# Reshaping a minibinder against a Phytophthora protein

The surface this binder covers combines aromatic side chains with a scattering of charged and polar ones, spread across helices and loops. It belongs to an exodeoxyribonuclease X-like C-terminal domain-containing protein from Phytophthora, and the sequence shown may be a single domain of it.

Target sequence: MSNELTFGKYKGTPIEEVYASDPGYCRWMHNQPSLNITENIKIFLHSEFLSNDNSYMMSWDKFKGKTLKQISRMDPNYIDWLRKSEFVIEKCPKLLQELN

Starting minibinder, 72 residues: NLSVAQRMEELLKKIIKGGEEALREAIREVERMTKEEQEIFYQMASFMAENNPDNEDLKKLLRYLKEKMKRQ

Modelled complex:
Amino acid sequence: MSNELTFGKYKGTPIEEVYASDPGYCRWMHNQPSLNITENIKIFLHSEFLSNDNSYMMSWDKFKGKTLKQISRMDPNYIDWLRKSEFVIEKCPKLLQELN
Amino acid sequence: NLSVAQRMEELLKKIIKGGEEALREAIREVERMTKEEQEIFYQMASFMAENNPDNEDLKKLLRYLKEKMKRQ
């Protein structure tokens, strides 16, 4: 069972890597009912976008518009910074709660 | 490669530690920021000033930011 794409600009790339680098492309694929992707890829996208729909979305800085789940895959050091930032801890309680 | 907000926090920590150049560096960074970024920096600086009420350089930065944002 293959987790690699068989077409497009990411042909031969595992879906986990595509999701980490280009989640918008993965969202587009998820929304295409007739797209020829393997069942493993369909399962991955469904799981990720179901979980991601419930995840906190950053409204500022480098990752504005990205969810914390997406950011944790793209730049885990940024997540670590958010958790340790005194500003986030004291002034961003909803964000802090979602980081833990 | 630090984000703008990460650099903001580092600059504010330098100002709190009393580096003479830190305030000048922060002002130079403000000149490169978008209006949205300046608003975030103002919030972060305000928080730091609340926790460091005797720091004159933080007061100067806040006055500069307030004036800069008002002109835009």

All structures and binding effects here are computed estimates that would take experiments to confirm.

The binder's first helix and the loop before it meet target W60, D61, K62, Y78, W81 and S85. Its third helix reaches target W60, K64, E86, F87, E90 and K91. Each design is made from the current lead, the best sequence so far, and compared with it. Residues belong to the binder unless marked as the target's.

## Design 1: A5G and Q6E

In the first helix, A5 nestles against target W60, D61 and W81, its backbone hydrogen-bonded to that aspartate. Q6 lies against target Y78 and W81.

Assessed with A5G and Q6E, the binder is predicted to fall far short of the starting design, which remains the current lead. It can no longer be placed reliably on the target. Glycine may loosen the helix, or glutamate's charge may sit poorly beside the aromatic rings.

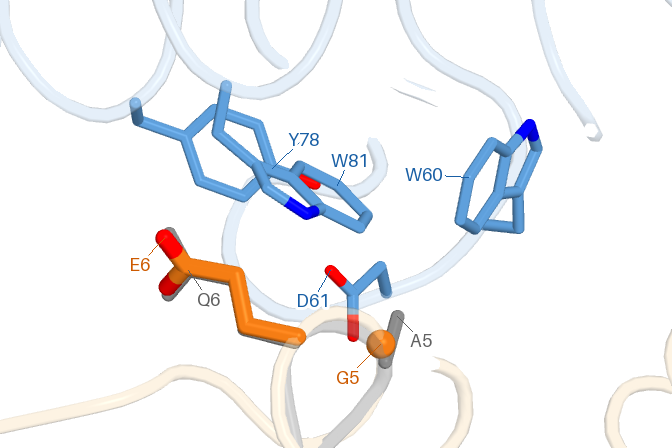
A5G and Q6E near target W60, D61, Y78 and W81, with old side chains gray, new ones orange and target residues blue. Here and below, any dashes link polar atoms that lie close in one sampled model; a bond that most other predictions lack is treated as absent in the text.

## Design 2: Q6H and E9Q

Q6, beside target Y78 and W81, becomes histidine. One turn along, E9, which touches and hydrogen-bonds to target W81 and S85, becomes glutamine.

Under these changes, predicted binding is far worse, and no dependable binding position emerges. Glutamine keeps glutamate's shape, so the missing charge may matter, though the stiffer histidine could equally be responsible.

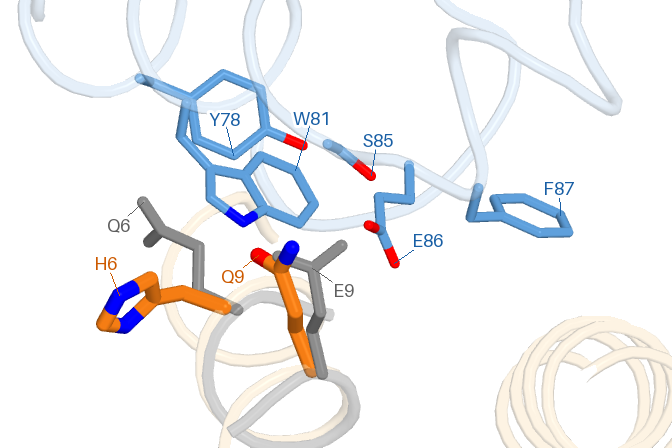
Q6H and E9Q overlaid on the earlier pose, with target Y78, W81 and S85.

## Design 3: F47V and M48F

In the third helix, F47 rests against target E86, F87, E90 and K91, while M48 makes no lasting contact. F47V and M48F effectively move an aromatic ring along by one position.

The computed verdict is beneficial, and this becomes the current lead. V47 keeps the same neighbors, and F48 meets target E86. Both E9 and N51 gain hydrogen bonds to that target residue, and M44 reaches target W81. A smaller residue at 47 may let the helices settle closer, although the new ring could contribute too.

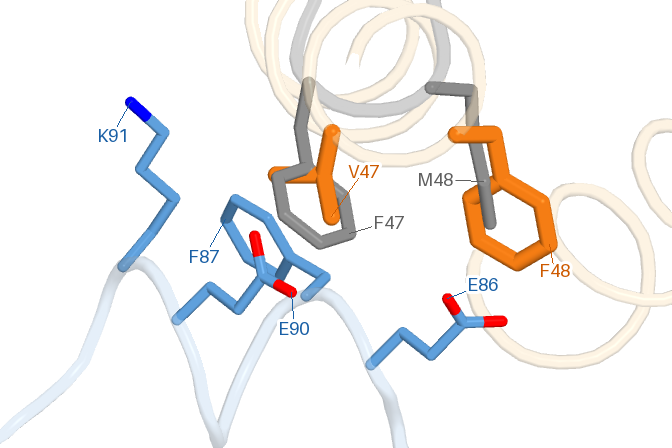
F47V and M48F beside target E86, F87, E90 and K91.

## Design 4: E9N and N51M

E9 now hydrogen-bonds to target W81 and S85 and to the target backbone at E86 and F87. N51, in the third helix, bonds to target E86 and E90.

If you make E9N and N51M, predicted binding drops sharply. N9 only grazes target W81 and E86, M51 touches target E86 without hydrogen bonding, and M44 loses target W81. Asparagine is probably too short to replace glutamate, and methionine cannot supply the polar bonds at 51.

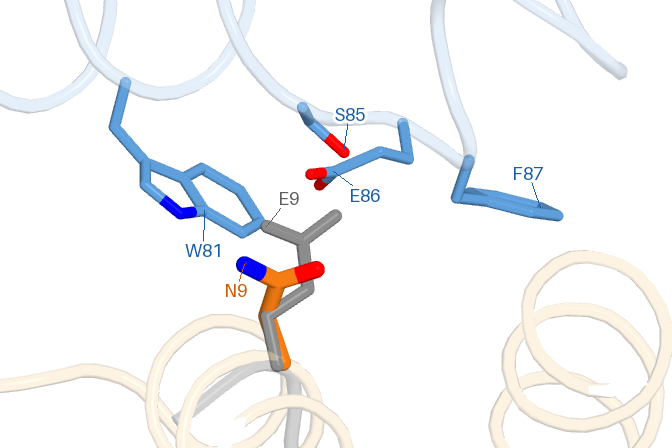
E9N beside target W81, S85, E86 and F87.

## Design 5: S3T, V47I and F48L

S3, in the opening loop, hydrogen-bonds to target D61 and touches target K62. V47 sits among target E86, F87, E90 and K91, with F48 against target E86.

The thing to know about S3T, V47I and F48L is that together they greatly weaken the modelled interaction. T3 keeps serine's contacts and adds target Y78, but I47 loses target E86 and F87, and L48 hardly reaches the surface. The bonds from E9 and N51 to target E86 disappear, suggesting that these conservative changes disturb how the helices sit.

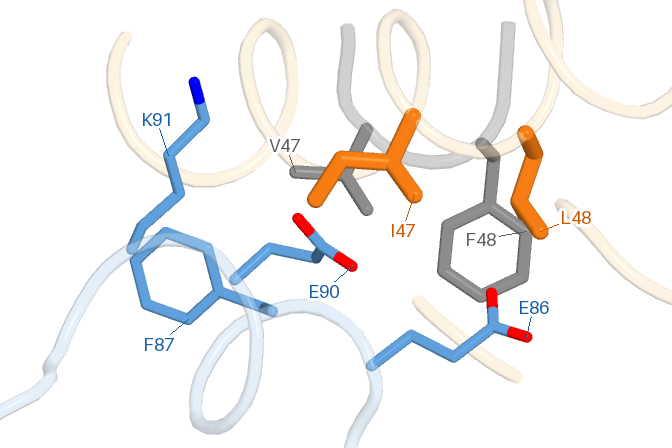
V47I and F48L with target E86, F87, E90 and K91.

## Design 6: Q43R, M44I and E56Q

In the third helix, Q43 touches target F87, and M44 touches target W81 and F87. E56, in the fourth helix, has no regular target partner.

With Q43R, M44I and E56Q, the binder is predicted to perform like the current lead, so the changes are not kept. R43 and I44 still meet target F87, and Q56 stays uninvolved. Position 44 loses target W81, and E9 loses its bonds to target W81 and E86, which seem dispensable here.

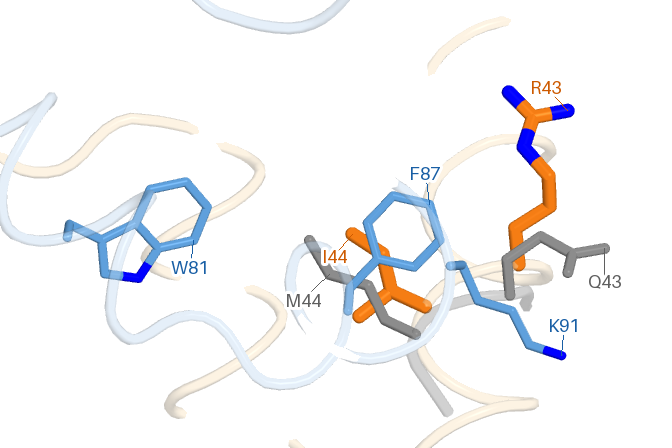
Q43R and M44I near target W81, F87 and K91.

## Design 7: S3D and F48D

Aspartate replaces both S3, which bonds to target D61 beside target K62, and F48, which leans on target E86.

Under this pair, binding is expected to be much worse, and the binder's placement is uncertain. Each change puts a negative charge where an acidic target residue was a neighbor, making repulsion plausible at either site.

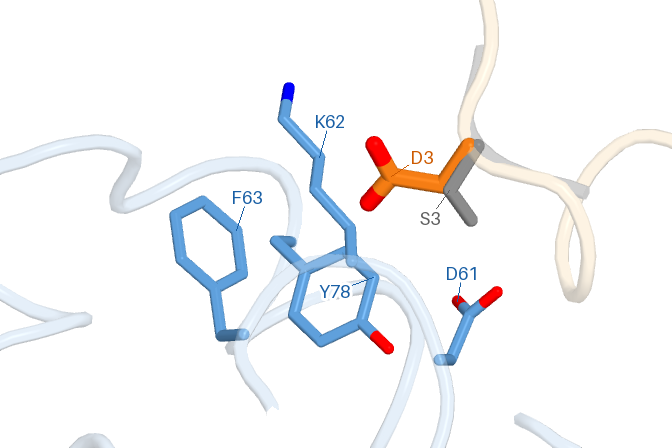
S3D overlaid on the earlier pose, with target D61, K62, F63 and Y78.

## Design 8: Q6M and N51K

Methionine replaces Q6 against target Y78 and W81. Lysine replaces N51, the hydrogen-bond partner of target E86 and E90.

The predicted effect is inconsequential, and the current lead stays. M6 covers the same rings, K51 forms a salt bridge with target E90, and V47 loses target F87. The gains and losses may cancel.

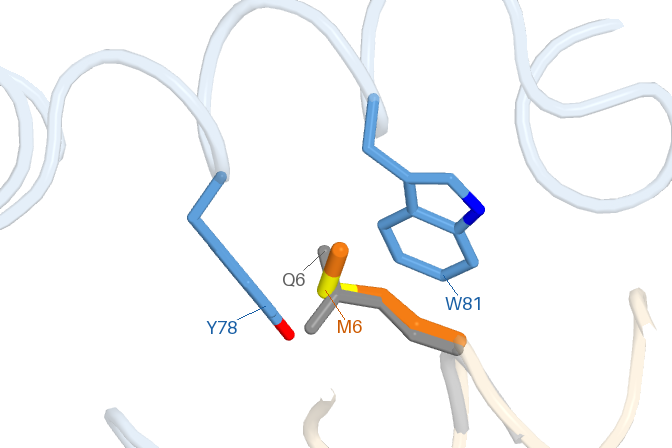
Q6M beside target Y78 and W81.

## Design 9: E9R and V47I

E9 bonds to target W81, S85 and the adjoining backbone, while V47 contacts target E86, F87, E90 and K91.

If you make E9R and V47I, predicted binding goes down steeply, leaving no trustworthy bound arrangement. Arginine's side chain cannot accept hydrogen bonds as glutamate's does, which is a likely cause. However, V47I also appears in design 5 and may share the blame.

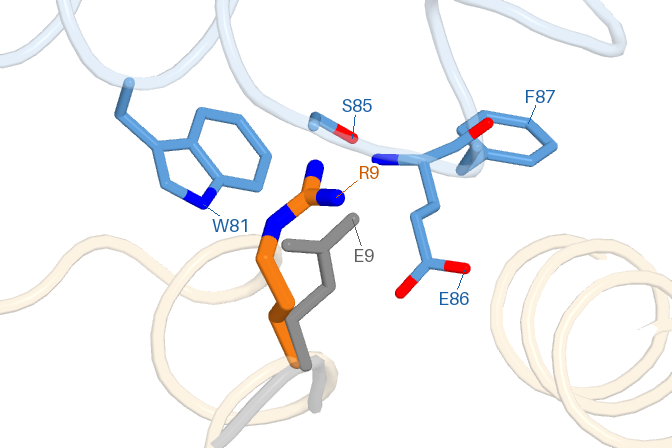
E9R overlaid on the earlier pose, with target W81, S85, E86 and F87.

## Design 10: V4P, Q43E and N51K

V4, at the start of the first helix, only brushes target D61. Q43 lies against target F87, and N51 bonds to target E86 and E90.

The point about V4P, Q43E and N51K is that they strengthen the predicted interaction, and all enter the current lead. P4 remains peripheral. E43 keeps target F87 and forms a salt bridge with target K91, while K51 forms one with target E90. Matching charges may help, and proline often suits the start of a helix. Since N51K brings no net gain in design 8, it may not suffice alone.

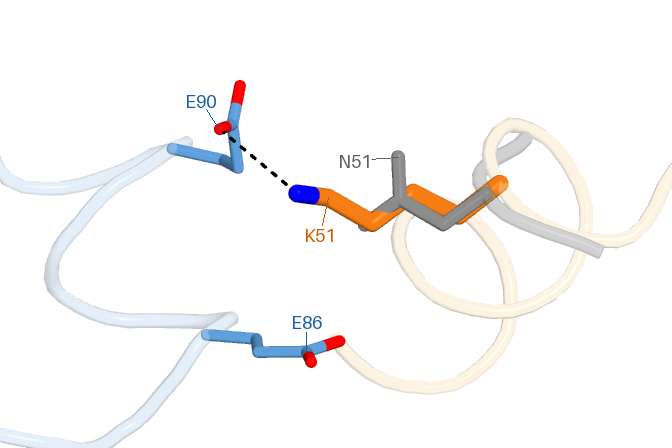
N51K beside target E86 and E90.

## Design 11: P4A and V47F

P4, in faint contact with target D61, becomes alanine. V47, amid target E86, F87, E90 and K91, returns to phenylalanine.

Assessed this way, the binder is predicted to underperform the current lead. Both new residues keep their predecessors' neighbors, but K51 loses its contact and salt bridge with target E90. The larger ring may crowd that pairing, though removing proline could also cost something.

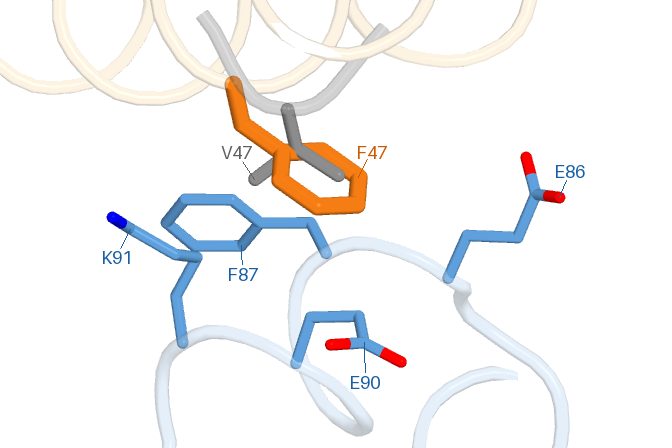
V47F among target E86, F87, E90 and K91.

## Design 12: N1S and F48Y

The terminal N1, which skims target K62, becomes serine. F48, against target E86, becomes tyrosine.

Under these changes, predicted binding is essentially unaffected, and neither is carried forward. The contacts are unchanged, suggesting that the ring at 48 has room for a hydroxyl but little use for it.

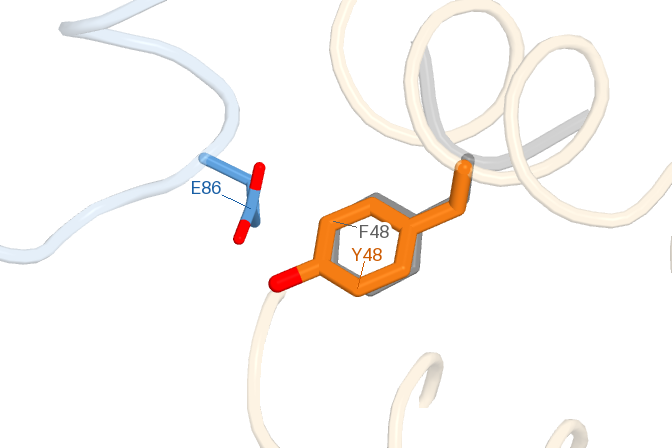
F48Y beside target E86.

## Design 13: Q6D and E9R

Aspartate replaces Q6 against target Y78 and W81, and arginine replaces E9, which bonds to target W81 and S85.

The computed verdict is strongly detrimental, with no well-defined complex. The result echoes design 9 and casts further suspicion on reversing the charge at 9. A short acid at 6 may also cover the target's rings poorly.

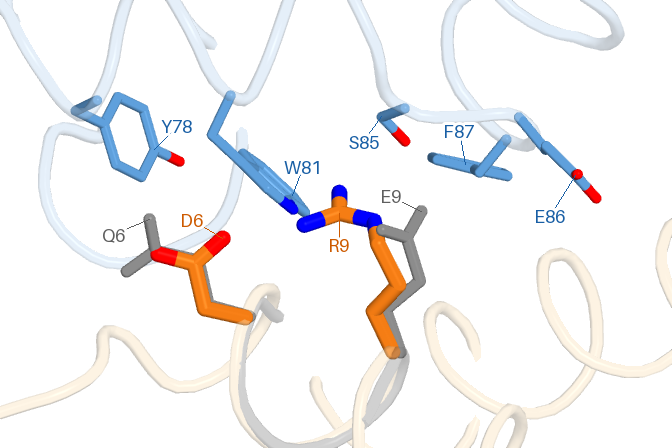
Q6D and E9R overlaid on the earlier pose, with target Y78, W81 and S85.

## Design 14: Q6M and I40Y

Q6 lies across target Y78 and W81, while I40, in the third helix, rests against target W60.

If you make Q6M and I40Y, modelled binding falls a long way. M6 keeps its neighbors, and Y40 retains target W60 while bonding to the backbone of target S59. E9 trades its bond to target W81 for one to the backbone of target F87, a residue V47 no longer touches. Because Q6M is tolerated in design 8, tyrosine's bulk is the likelier problem.

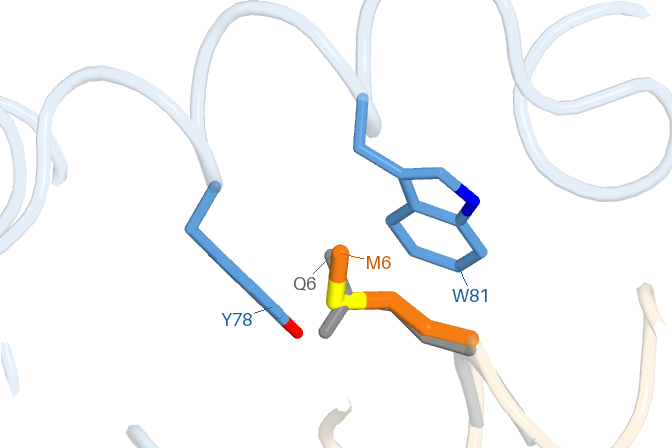
Q6M with target Y78 and W81.

## Design 15: E9M, E43R and M44W

E9 bonds to target W81 and S85, E43 touches target F87 and pairs with target K91, and M44 lies against target W81 and F87.

What matters about E9M, E43R and M44W is that they severely weaken the predicted interaction. The binder's position is too uncertain to read contacts from. Lost hydrogen bonding at 9, repulsion between R43 and target K91, and crowding by tryptophan are all candidates.

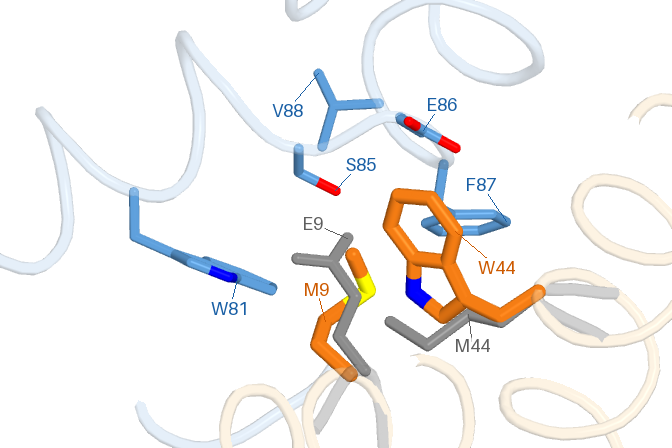
E9M and M44W overlaid on the earlier pose, with target W81, S85, E86, F87 and V88.

## Design 16: A5V and V47A

A5, tucked against target W60, D61 and W81, grows to valine. V47, among target E86, F87, E90 and K91, shrinks to alanine.

So changed, the binder is predicted to trail the current lead. V5 preserves alanine's contacts, but A47 reaches only target K91. E43 loses target F87 as I40 gains it. Too little bulk at 47 is a reasonable explanation, although strain at 5 cannot be excluded.

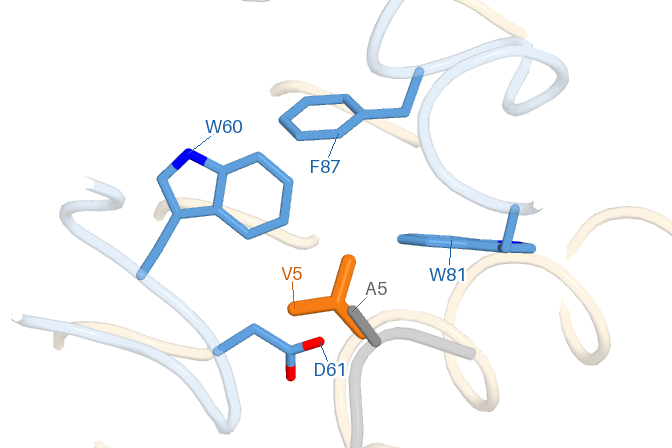
A5V near target W60, D61, W81 and F87.

## Design 17: E9A and I40N

Alanine replaces E9, the partner of target W81 and S85, and asparagine replaces I40 against target W60.

Under this pair, computed binding is far worse. A9 scarcely reaches target W81, N40 has no persistent contact, and V47 loses target E86. The binder probably suffers from giving up a polar anchor and a hydrophobic contact together.

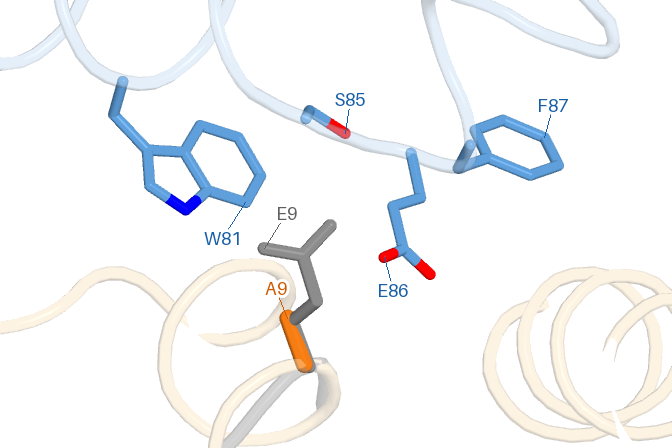
E9A beside target W81, S85, E86 and F87.

## Design 18: I40L and M44I

I40, against target W60, becomes leucine. M44, against target W81 and F87, becomes isoleucine.

The predicted verdict is beneficial, and both changes join the current lead. L40 keeps target W60, while I44 touches only target F87. E9 exchanges its bond to target W81 for one to the backbone of target F87. That exchange also occurs in design 14, so the contacts do not readily explain the gain. A subtly better hydrophobic fit is possible.

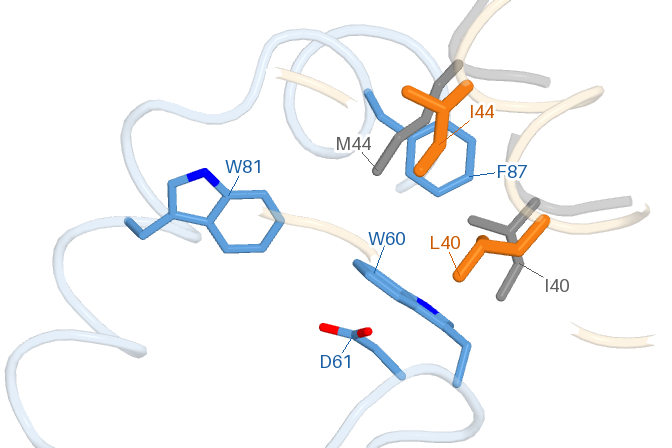
I40L and M44I with target W60, D61, W81 and F87.

## Design 19: E43T, V47S and K51M

In the current lead, E43 touches target F87, V47 sits among target E86, F87, E90 and K91, and K51 pairs with target E90.

If you make E43T, V47S and K51M, predicted binding drops greatly. The binder shifts, none of the new residues holds a consistent contact, and E9 loses its bond to the backbone of target E86. Removing hydrophobic contact and a salt bridge together probably unseats the third helix.

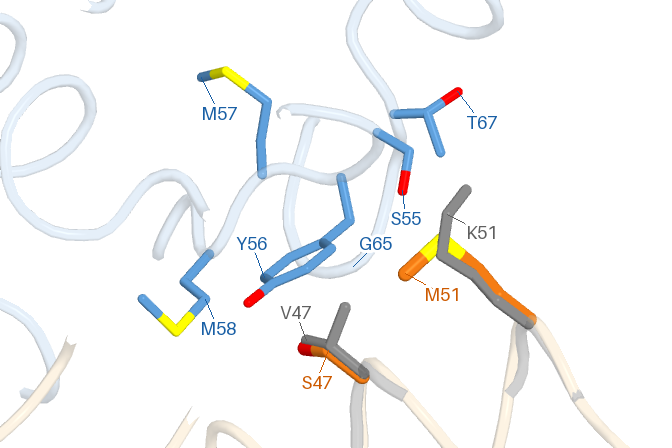
V47S and K51M, with the old binder overlaid on the new pose, near target S55, Y56, M57, M58, G65 and T67.

## The resulting binder

Design 18 is the best overall and is predicted to bind far better than the start. It carries V4P, I40L, Q43E, M44I, F47V, M48F and N51K.

Final sequence: NLSPAQRMEELLKKIIKGGEEALREAIREVERMTKEEQELFYEIASVFAEKNPDNEDLKKLLRYLKEKMKRQ

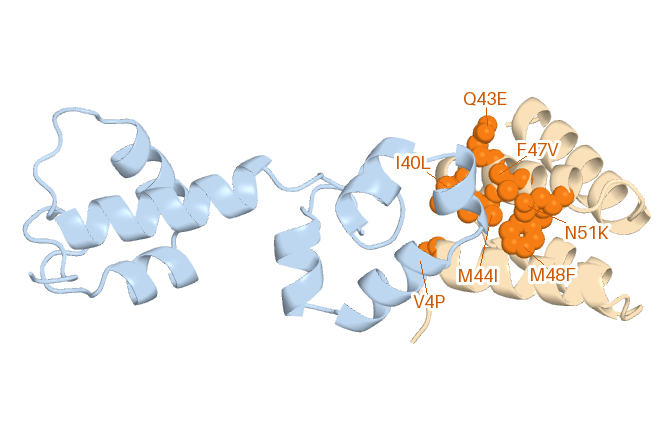
The whole final complex, with the target pale blue, the binder pale orange and side chains that differ from the start as orange spheres.

## What this target wants from a binder

Because the changes come in groups, preferences at single positions are inferences. The predictions most consistently favor glutamate at 9, hydrogen-bonding to target S85 and the backbone of target E86 and F87. Every design that replaces it fares far worse. Nearby, they favor serine at 3 for target D61, a small residue at 5, and glutamine or possibly methionine at 6 across target Y78 and W81. Proline suits position 4.

Along the third helix, the predictions favor moderately sized aliphatic side chains: leucine at 40 for target W60, isoleucine at 44 for target F87, and valine at 47, where designs with larger or smaller residues do less well. Phenylalanine or tyrosine fits at 48. Complementary charges complete the surface, with E43 and E50 near target K91 and K51 paired with target E90.

The predictions argue against acids at 3, 6 or 48, glycine at 5, bulky aromatics at 40 or 44, and small polar residues at 40 or 47.